User: The target is a polyketide cyclase/dehydrase/lipid transport protein from Actinoplanes. Where does my 81-residue minibinder sit on it?

Target: MNAADPSERETAVTDARIVDVEQSDGRVVVRVLAAGTTTVAVVERLHDPRVHPHIPIGTRERQHLRMMVDDIPVRLRPGAGRYSRHSYRVVAEHEGHAYLYRPKSPDTSRLLRDGFRLGDFTITSRGEVDADWHGEPGPVDVAVGHALAAAFGAGANFFLVSLLDLVSQAEPAH

Starting binder: GERERRLMEAIRKLARRLAAAMKKEGEENMTPEERAYDVSPAFLAMILDLMADLYLEKQGAPPLPPETRERLKREFIALFR

The predicted pose of the binder on its target:
Amino acid sequence: MNAADPSERETAVTDARIVDVEQSDGRVVVRVLAAGTTTVAVVERLHDPRVHPHIPIGTRERQHLRMMVDDIPVRLRPGAGRYSRHSYRVVAEHEGHAYLYRPKSPDTSRLLRDGFRLGDFTITSRGEVDADWHGEPGPVDVAVGHALAAAFGAGANFFLVSLLDLVSQAEPAH
Amino acid sequence: GERERRLMEAIRKLARRLAAAMKKEGEENMTPEERAYDVSPAFLAMILDLMADLYLEKQGAPPLPPETRERLKREFIALFR
């Protein structure tokens, strides 16, 4: 019988900032609790567009998406998601700051604010999002980063839709 | 063997189609500076690996030997010279 509980140790280490990501069909809600204050980012799919199952939020078309942080609009500009790394960039403009979210490696995307690196988001083998922050991000930075990663995915999974389409059209090897 | 040869040729055909699509998108939508960043050798190697793995999985085939994979990547990168 062992009196130590490893899970409680991990909880105490993470109590300075708590990030909760809630995903449902066409909706992402990120809540960041820090120092008694909650920051909420929301990304929603609007107007029932055709849903692309390999895009977490379902679409990259800006006219069918809305993003808010604490009820203040974010100007969201996703790339079309085609055959270039450039096309998978997502720009989010909020209260005078421009966030850029872009592919970095096969499983990782990078978040920048006004040209400065904030952190990297990695999709784990279990499909979860893991954030590796550079320096000290604010609650809004954290909320935006997690919302974009949850809505659009990370790393080379942006290319999966286009690559799967290409491969599905391939002639069988005979 | 013969199956491996056929799989490699199919991957080469897909690689040529992918390169054509990437070049067309670059020419239509990006500045020369953006294209240079977008088609770096490291990025192209990553994309070829992903495409090849997806194709092999669809075919129920094992991963290619490392030497063969590196050859295919070099061939793909060369399409952008």

Model: It covers a hydrophobic helical surface, including target F159, L163 and L166, and a more polar stretch from target R82 to H86. All structures and binding outcomes here are computed, not measured.

User: Where does the first trial, R6L+E25K+E34K+F43L, land relative to the start?

Model: Below it in predicted binding, with no reliable pose. Originally, binder E25 lies against target R82 and hydrogen-bonds to the backbone of target Y83 and S84. Lysine may be repelled there, though the other replacements could also contribute. The start remains the working design.

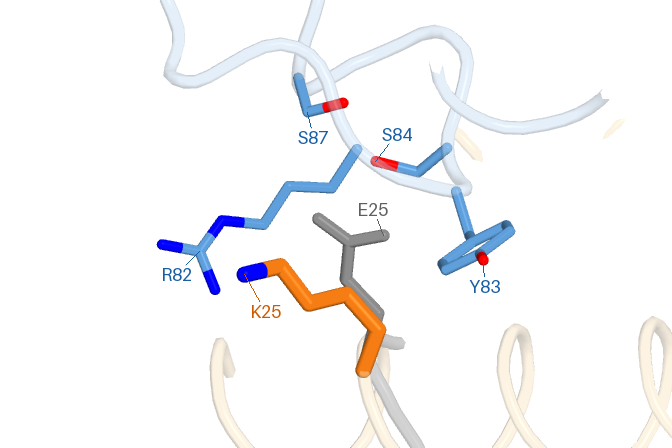
E25K is overlaid on the earlier pose, with the old side chain gray, the new one orange, and target R82, Y83 and S84 blue. Only one of the repeated predictions is pictured each time, with dashes for its possible hydrogen bonds; the text follows the consensus of the predictions, so the two can differ.

User: Does R17Y+F43D+I47L+L50F damage the interface?

Model: Yes, predicted binding suffers greatly, and the binder's placement becomes uncertain. F43 and I47, in its third helix, normally touch target F159. Aspartate beside that ring could bury a charge, one possible cause among these changes.

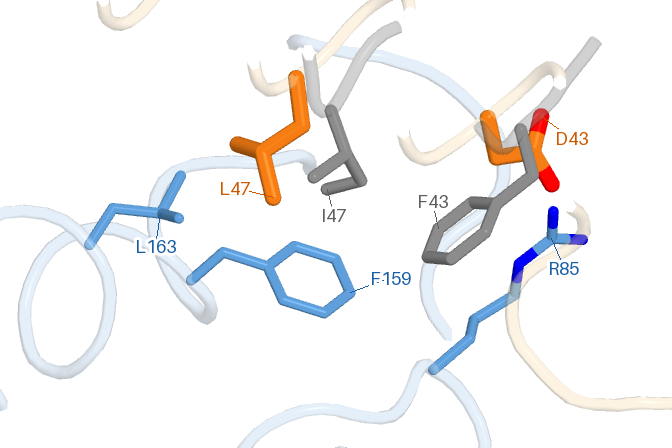
I47L and F43D are overlaid on the earlier pose near target R85, F159 and L163.

User: Give a verdict on L14V+E25Q+D38Y+M46E: tighter, looser or the same?

Model: Looser, by prediction. In the working design, D38 hydrogen-bonds to the backbone of target R85 and H86, while M46 rests on target P106. Tyrosine may fit the former spot poorly and glutamate the latter, but there is no dependable pose to check.

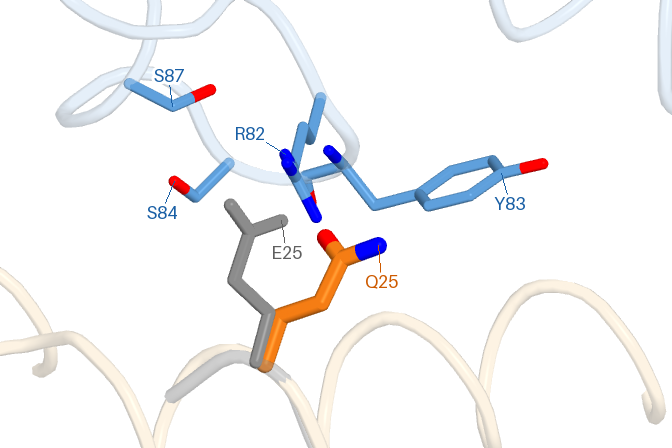
E25Q is superimposed on the earlier pose beside target R82, Y83 and S84.

User: Does A21L+I47Y hurt binding?

Model: No, it is predicted to help greatly. Binder L21, in the first helix, meets target Y83 as alanine does, but offers more nonpolar surface. Binder Y47 keeps the contact with target F159, reaches target L163 and hydrogen-bonds to the backbone of target Y83. Its ring and hydroxyl thus link both parts of the site, although either replacement could drive the gain. This becomes the working design.

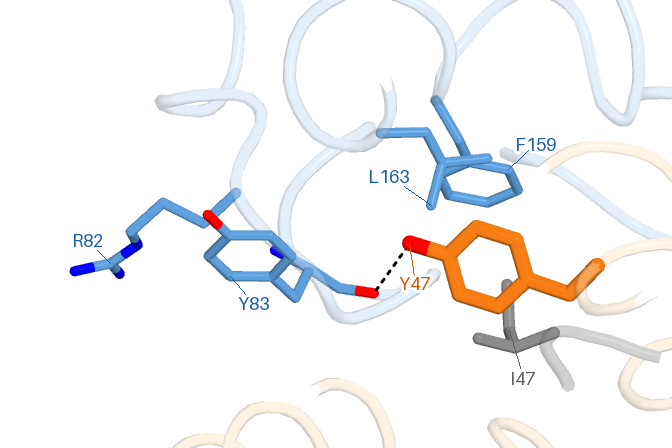
I47Y is shown with target Y83, F159 and L163.

User: Following E9I+L18P+F43L+Y55E, how does the binder compare with the working design?

Model: It is expected to bind far worse, and has no convincing pose. Proline probably disrupts the first helix where binder L18 meets target Y83, L163 and L166. Y55E also puts a charge where a ring covers target V167 and A170.

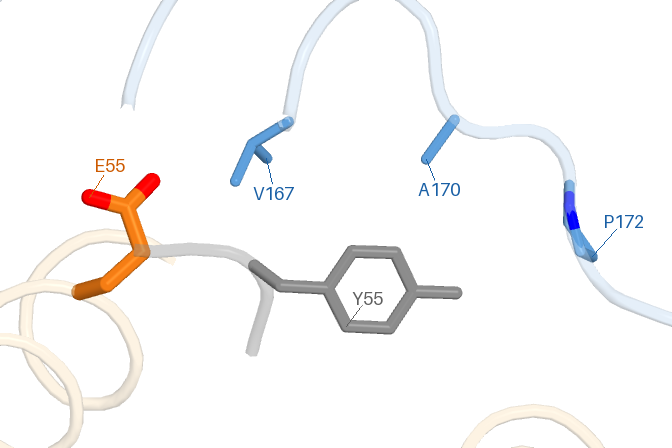
Y55E is overlaid on the earlier pose near target V167, A170 and P172.

User: How does M22W+L54W look for binding?

Model: Promising: predicted binding improves, and both replacements are kept. Binder position 22 moves its contact from target Y83 to S84 and R85. Position 54 retains target L163 but trades target L160 and L164 for V167. The pose shifts, giving binder E25 a salt bridge to target R82 and costing binder Y47 its hydrogen bond. The large rings may favor this new seating, though their effects cannot be separated.

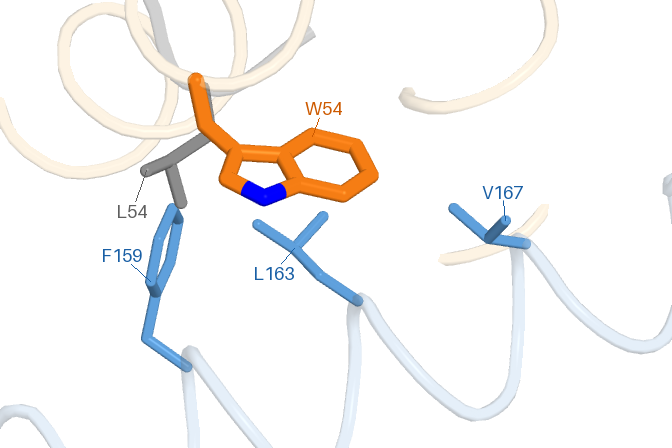
L54W appears with target F159, L163 and V167, with the old binder laid onto the new pose.

User: Where does W22Q+E34L land against the working design?

Model: Far below it in the predictions, without a trustworthy pose. Glutamine removes the broad ring lying against target S84 and R85, and leucine cannot make binder E34's salt bridge to target R89. Either loss could matter.

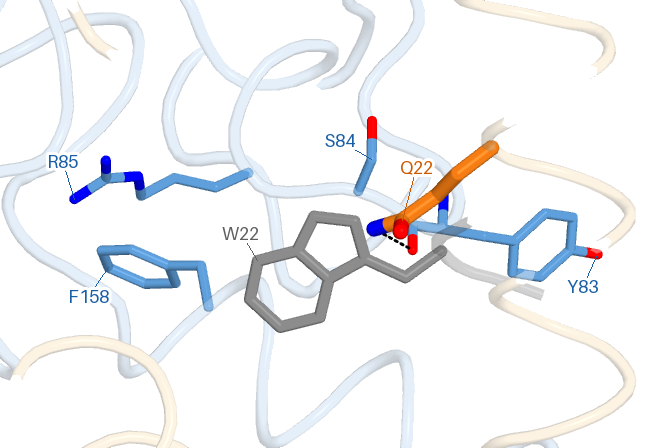
W22Q is shown with target Y83, S84 and R85.

User: Would D38Y+Y47I damage the interface?

Model: Yes, modelled binding suffers badly, and no clear placement emerges. D38Y removes the small carboxylate that bonds to the backbone of target H86, while Y47I takes a ring away from target F159. Crowding at one spot and thinner packing at the other are plausible.

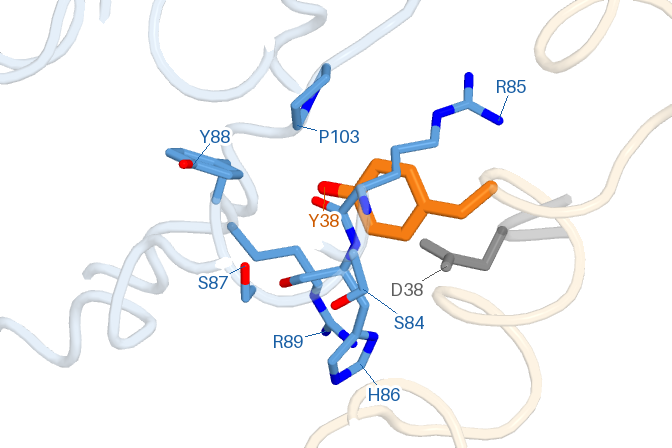
D38Y is overlaid on the earlier pose near target R85, H86 and R89.

User: Is L14Q+L21Y+E25Y+M51L tighter, looser or the same?

Model: Much looser, as computed, with the pose unresolved. Tyrosine cannot reproduce binder E25's salt bridge to target R82, and new rings at binder positions 21 and 25 might crowd target Y83. M51L also reshapes a side chain touching target L163.

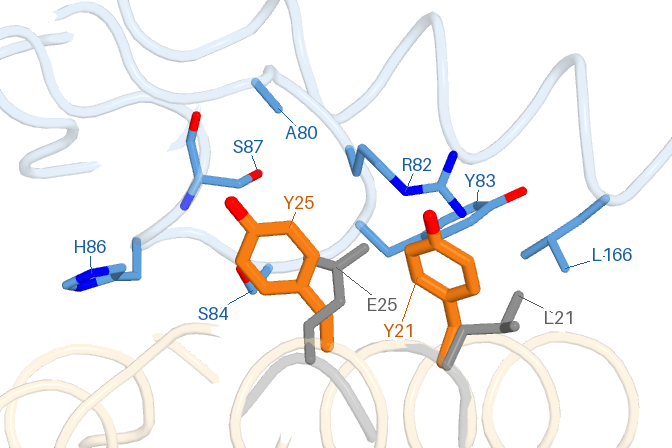
E25Y and L21Y are superimposed on the earlier pose around target R82, Y83 and S84.

User: Does M30H+Y37F+D38Q+L50V hurt binding?

Model: Yes, predicted binding falls sharply. Binder Y37 hydrogen-bonds to target R102, and phenylalanine lacks its hydroxyl. D38Q lengthens and neutralizes the side chain at target H86, while L50V shortens the one at target P106. Without a reliable pose, these remain candidate explanations.

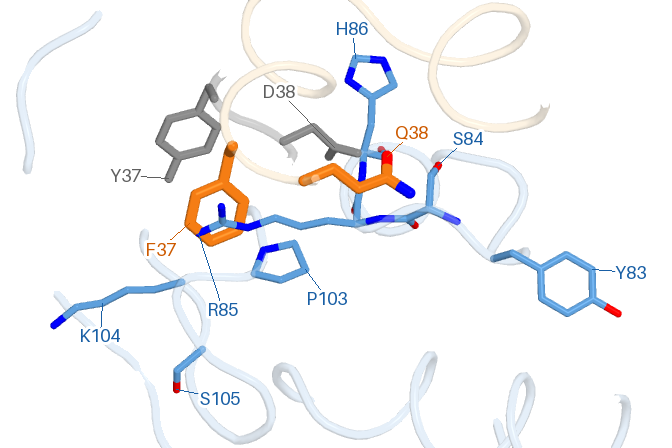
Y37F and D38Q are overlaid on the earlier pose near target R85, H86 and P103.

User: How does the binder compare after E25Q+Y37D+D38P+M46T?

Model: It is predicted to bind far worse and cannot be placed with confidence. Glutamine lacks the charge that pairs with target R82. In the binder's second helix, Y37D removes the ring against target R85 and R102, and proline may distort the neighboring backbone.

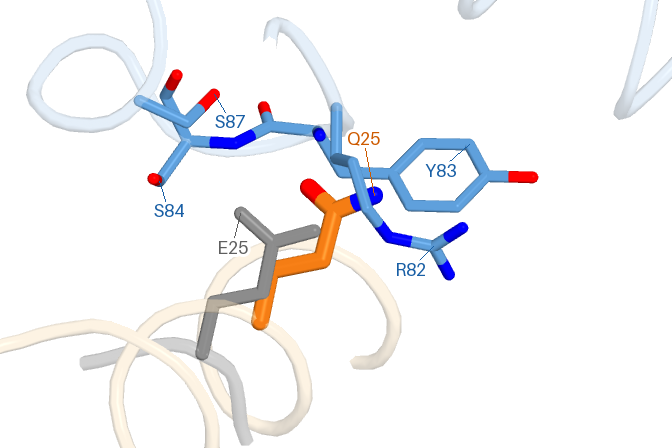
E25Q is laid onto the earlier pose beside target R82, Y83 and S84.

User: How does E25R+L50I look?

Model: Very poor: computed binding deteriorates steeply, leaving no credible pose. Arginine puts a positive charge where binder E25 pairs with target R82, so repulsion is a reasonable inference. Isoleucine's different branching beside target P106 may contribute too.

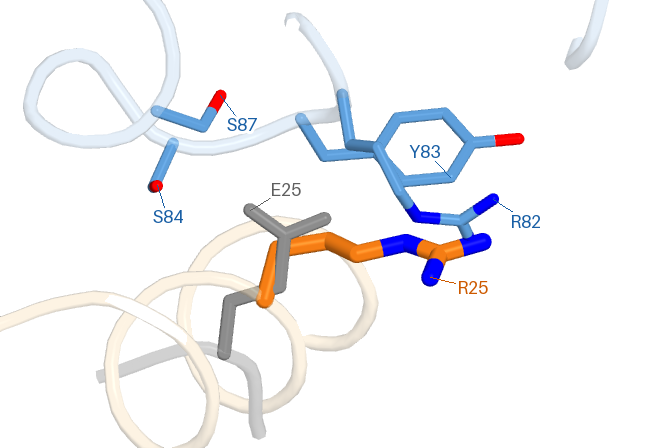
E25R is overlaid on the earlier pose near target R82, Y83 and S84.

User: Where does V39T+S40E+F43I+P65S land?

Model: Above the working design in predicted binding, so all four carry forward. Binder I43 keeps phenylalanine's contacts with target R85 and S105 but leaves target K104. Binder T39, E40 and S65 make no consistent contact. Elsewhere, binder W22 reaches target F159, and binder Y37 and D38 gain hydrogen bonds to target P103 and R85 respectively, although some packing is lost. The replaced residues' own contacts do not explain the improvement, which may come from their neighbors settling.

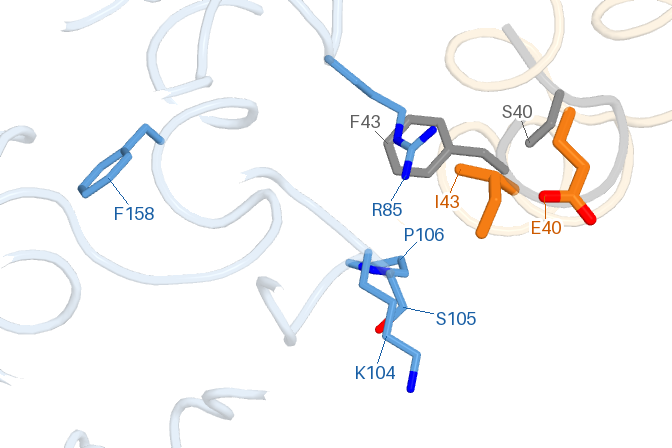
F43I and S40E are shown with target R85, K104 and S105.

User: Does W22Y+W54M damage the interface?

Model: Yes, binding is expected to suffer greatly. Binder Y22 still touches target Y83 and S84 and bonds to the backbone of target R85, but loses tryptophan's packing against target R85 and F159. Binder M54 retains target L164 and V167 and adds target L160 and L163. Touching more residues is evidently not enough here, and tryptophan's broad, rigid surface may fit better at one or both positions.

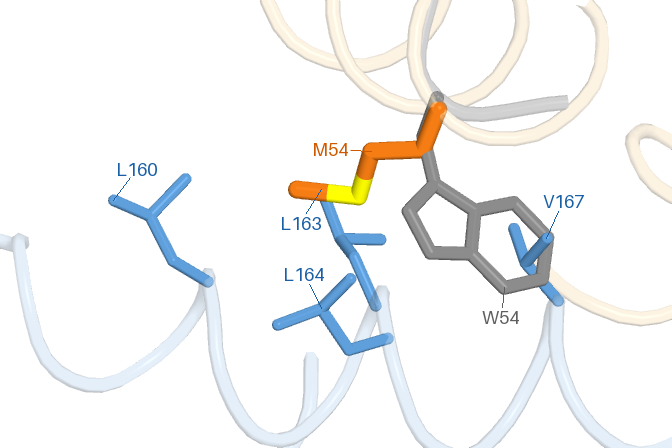
W54M appears with target L160, L163, L164 and V167, with the old binder laid onto the new pose.

User: What is the verdict on I43Y+Y47R+M51W+K58L?

Model: Much looser, according to the prediction. Binder R47 keeps target F159 and bonds to the backbone of target Y83, but gives up tyrosine's contacts with target R85 and P106. Binder Y43 loses target S105, W51 stays on target L163, and position 58 has no stable contact either way. Burying arginine's charge beside a hydrophobic surface may be costly, as may the added bulk.

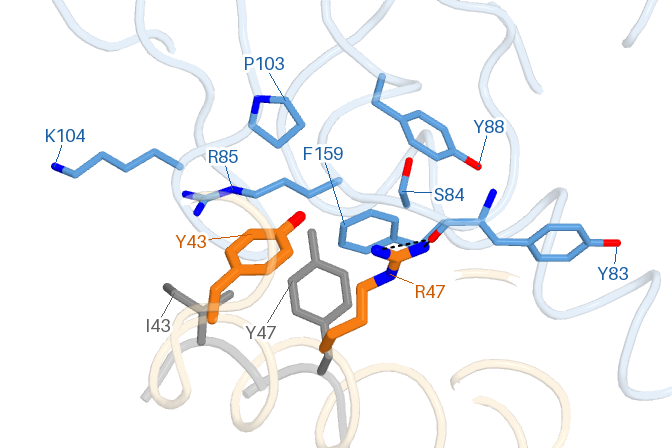
Y47R and I43Y are shown with target Y83, R85 and F159.

User: Which design comes out best overall?

Model: The one carrying A21L+M22W+V39T+S40E+F43I+I47Y+L54W+P65S. It is predicted to bind far better than the start, with a confidently modelled interface.

Final binder: GERERRLMEAIRKLARRLAALWKKEGEENMTPEERAYDTEPAILAMYLDLMADWYLEKQGAPPLSPETRERLKREFIALFR

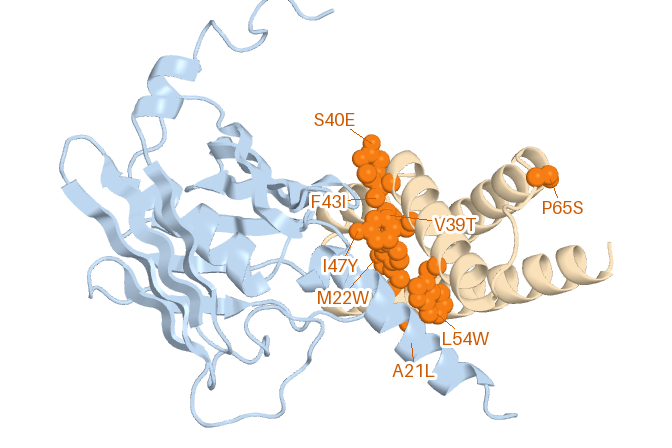
The final complex shows the target in pale blue and the binder in pale orange, with side chains that differ from the start as orange spheres.

User: What does this target want from a binder?

Model: The predictions favor broad hydrophobic packing beside well-placed polar groups. Binder W22 and Y47 span target R85 and F159, binder L18 and L21 cover target Y83, and binder M51 and W54 meet the target helix around L163 to V167. Binder I43, M46 and L50 supply nonpolar contacts around target S105 and P106.

On the polar side, they favor acidic binder residues: E25 at target R82, E34 at target R89, and D38 at the backbone of target R85 and H86. Binder Y37 adds a ring against target R102 and a hydrogen bond to target P103.

They disfavor variants that remove or reverse those charges, shrink the tryptophans, put charge at binder positions 43 or 47, or introduce proline into the contacting helices. Every trial combines replacements, so these preferences for individual positions remain inferences.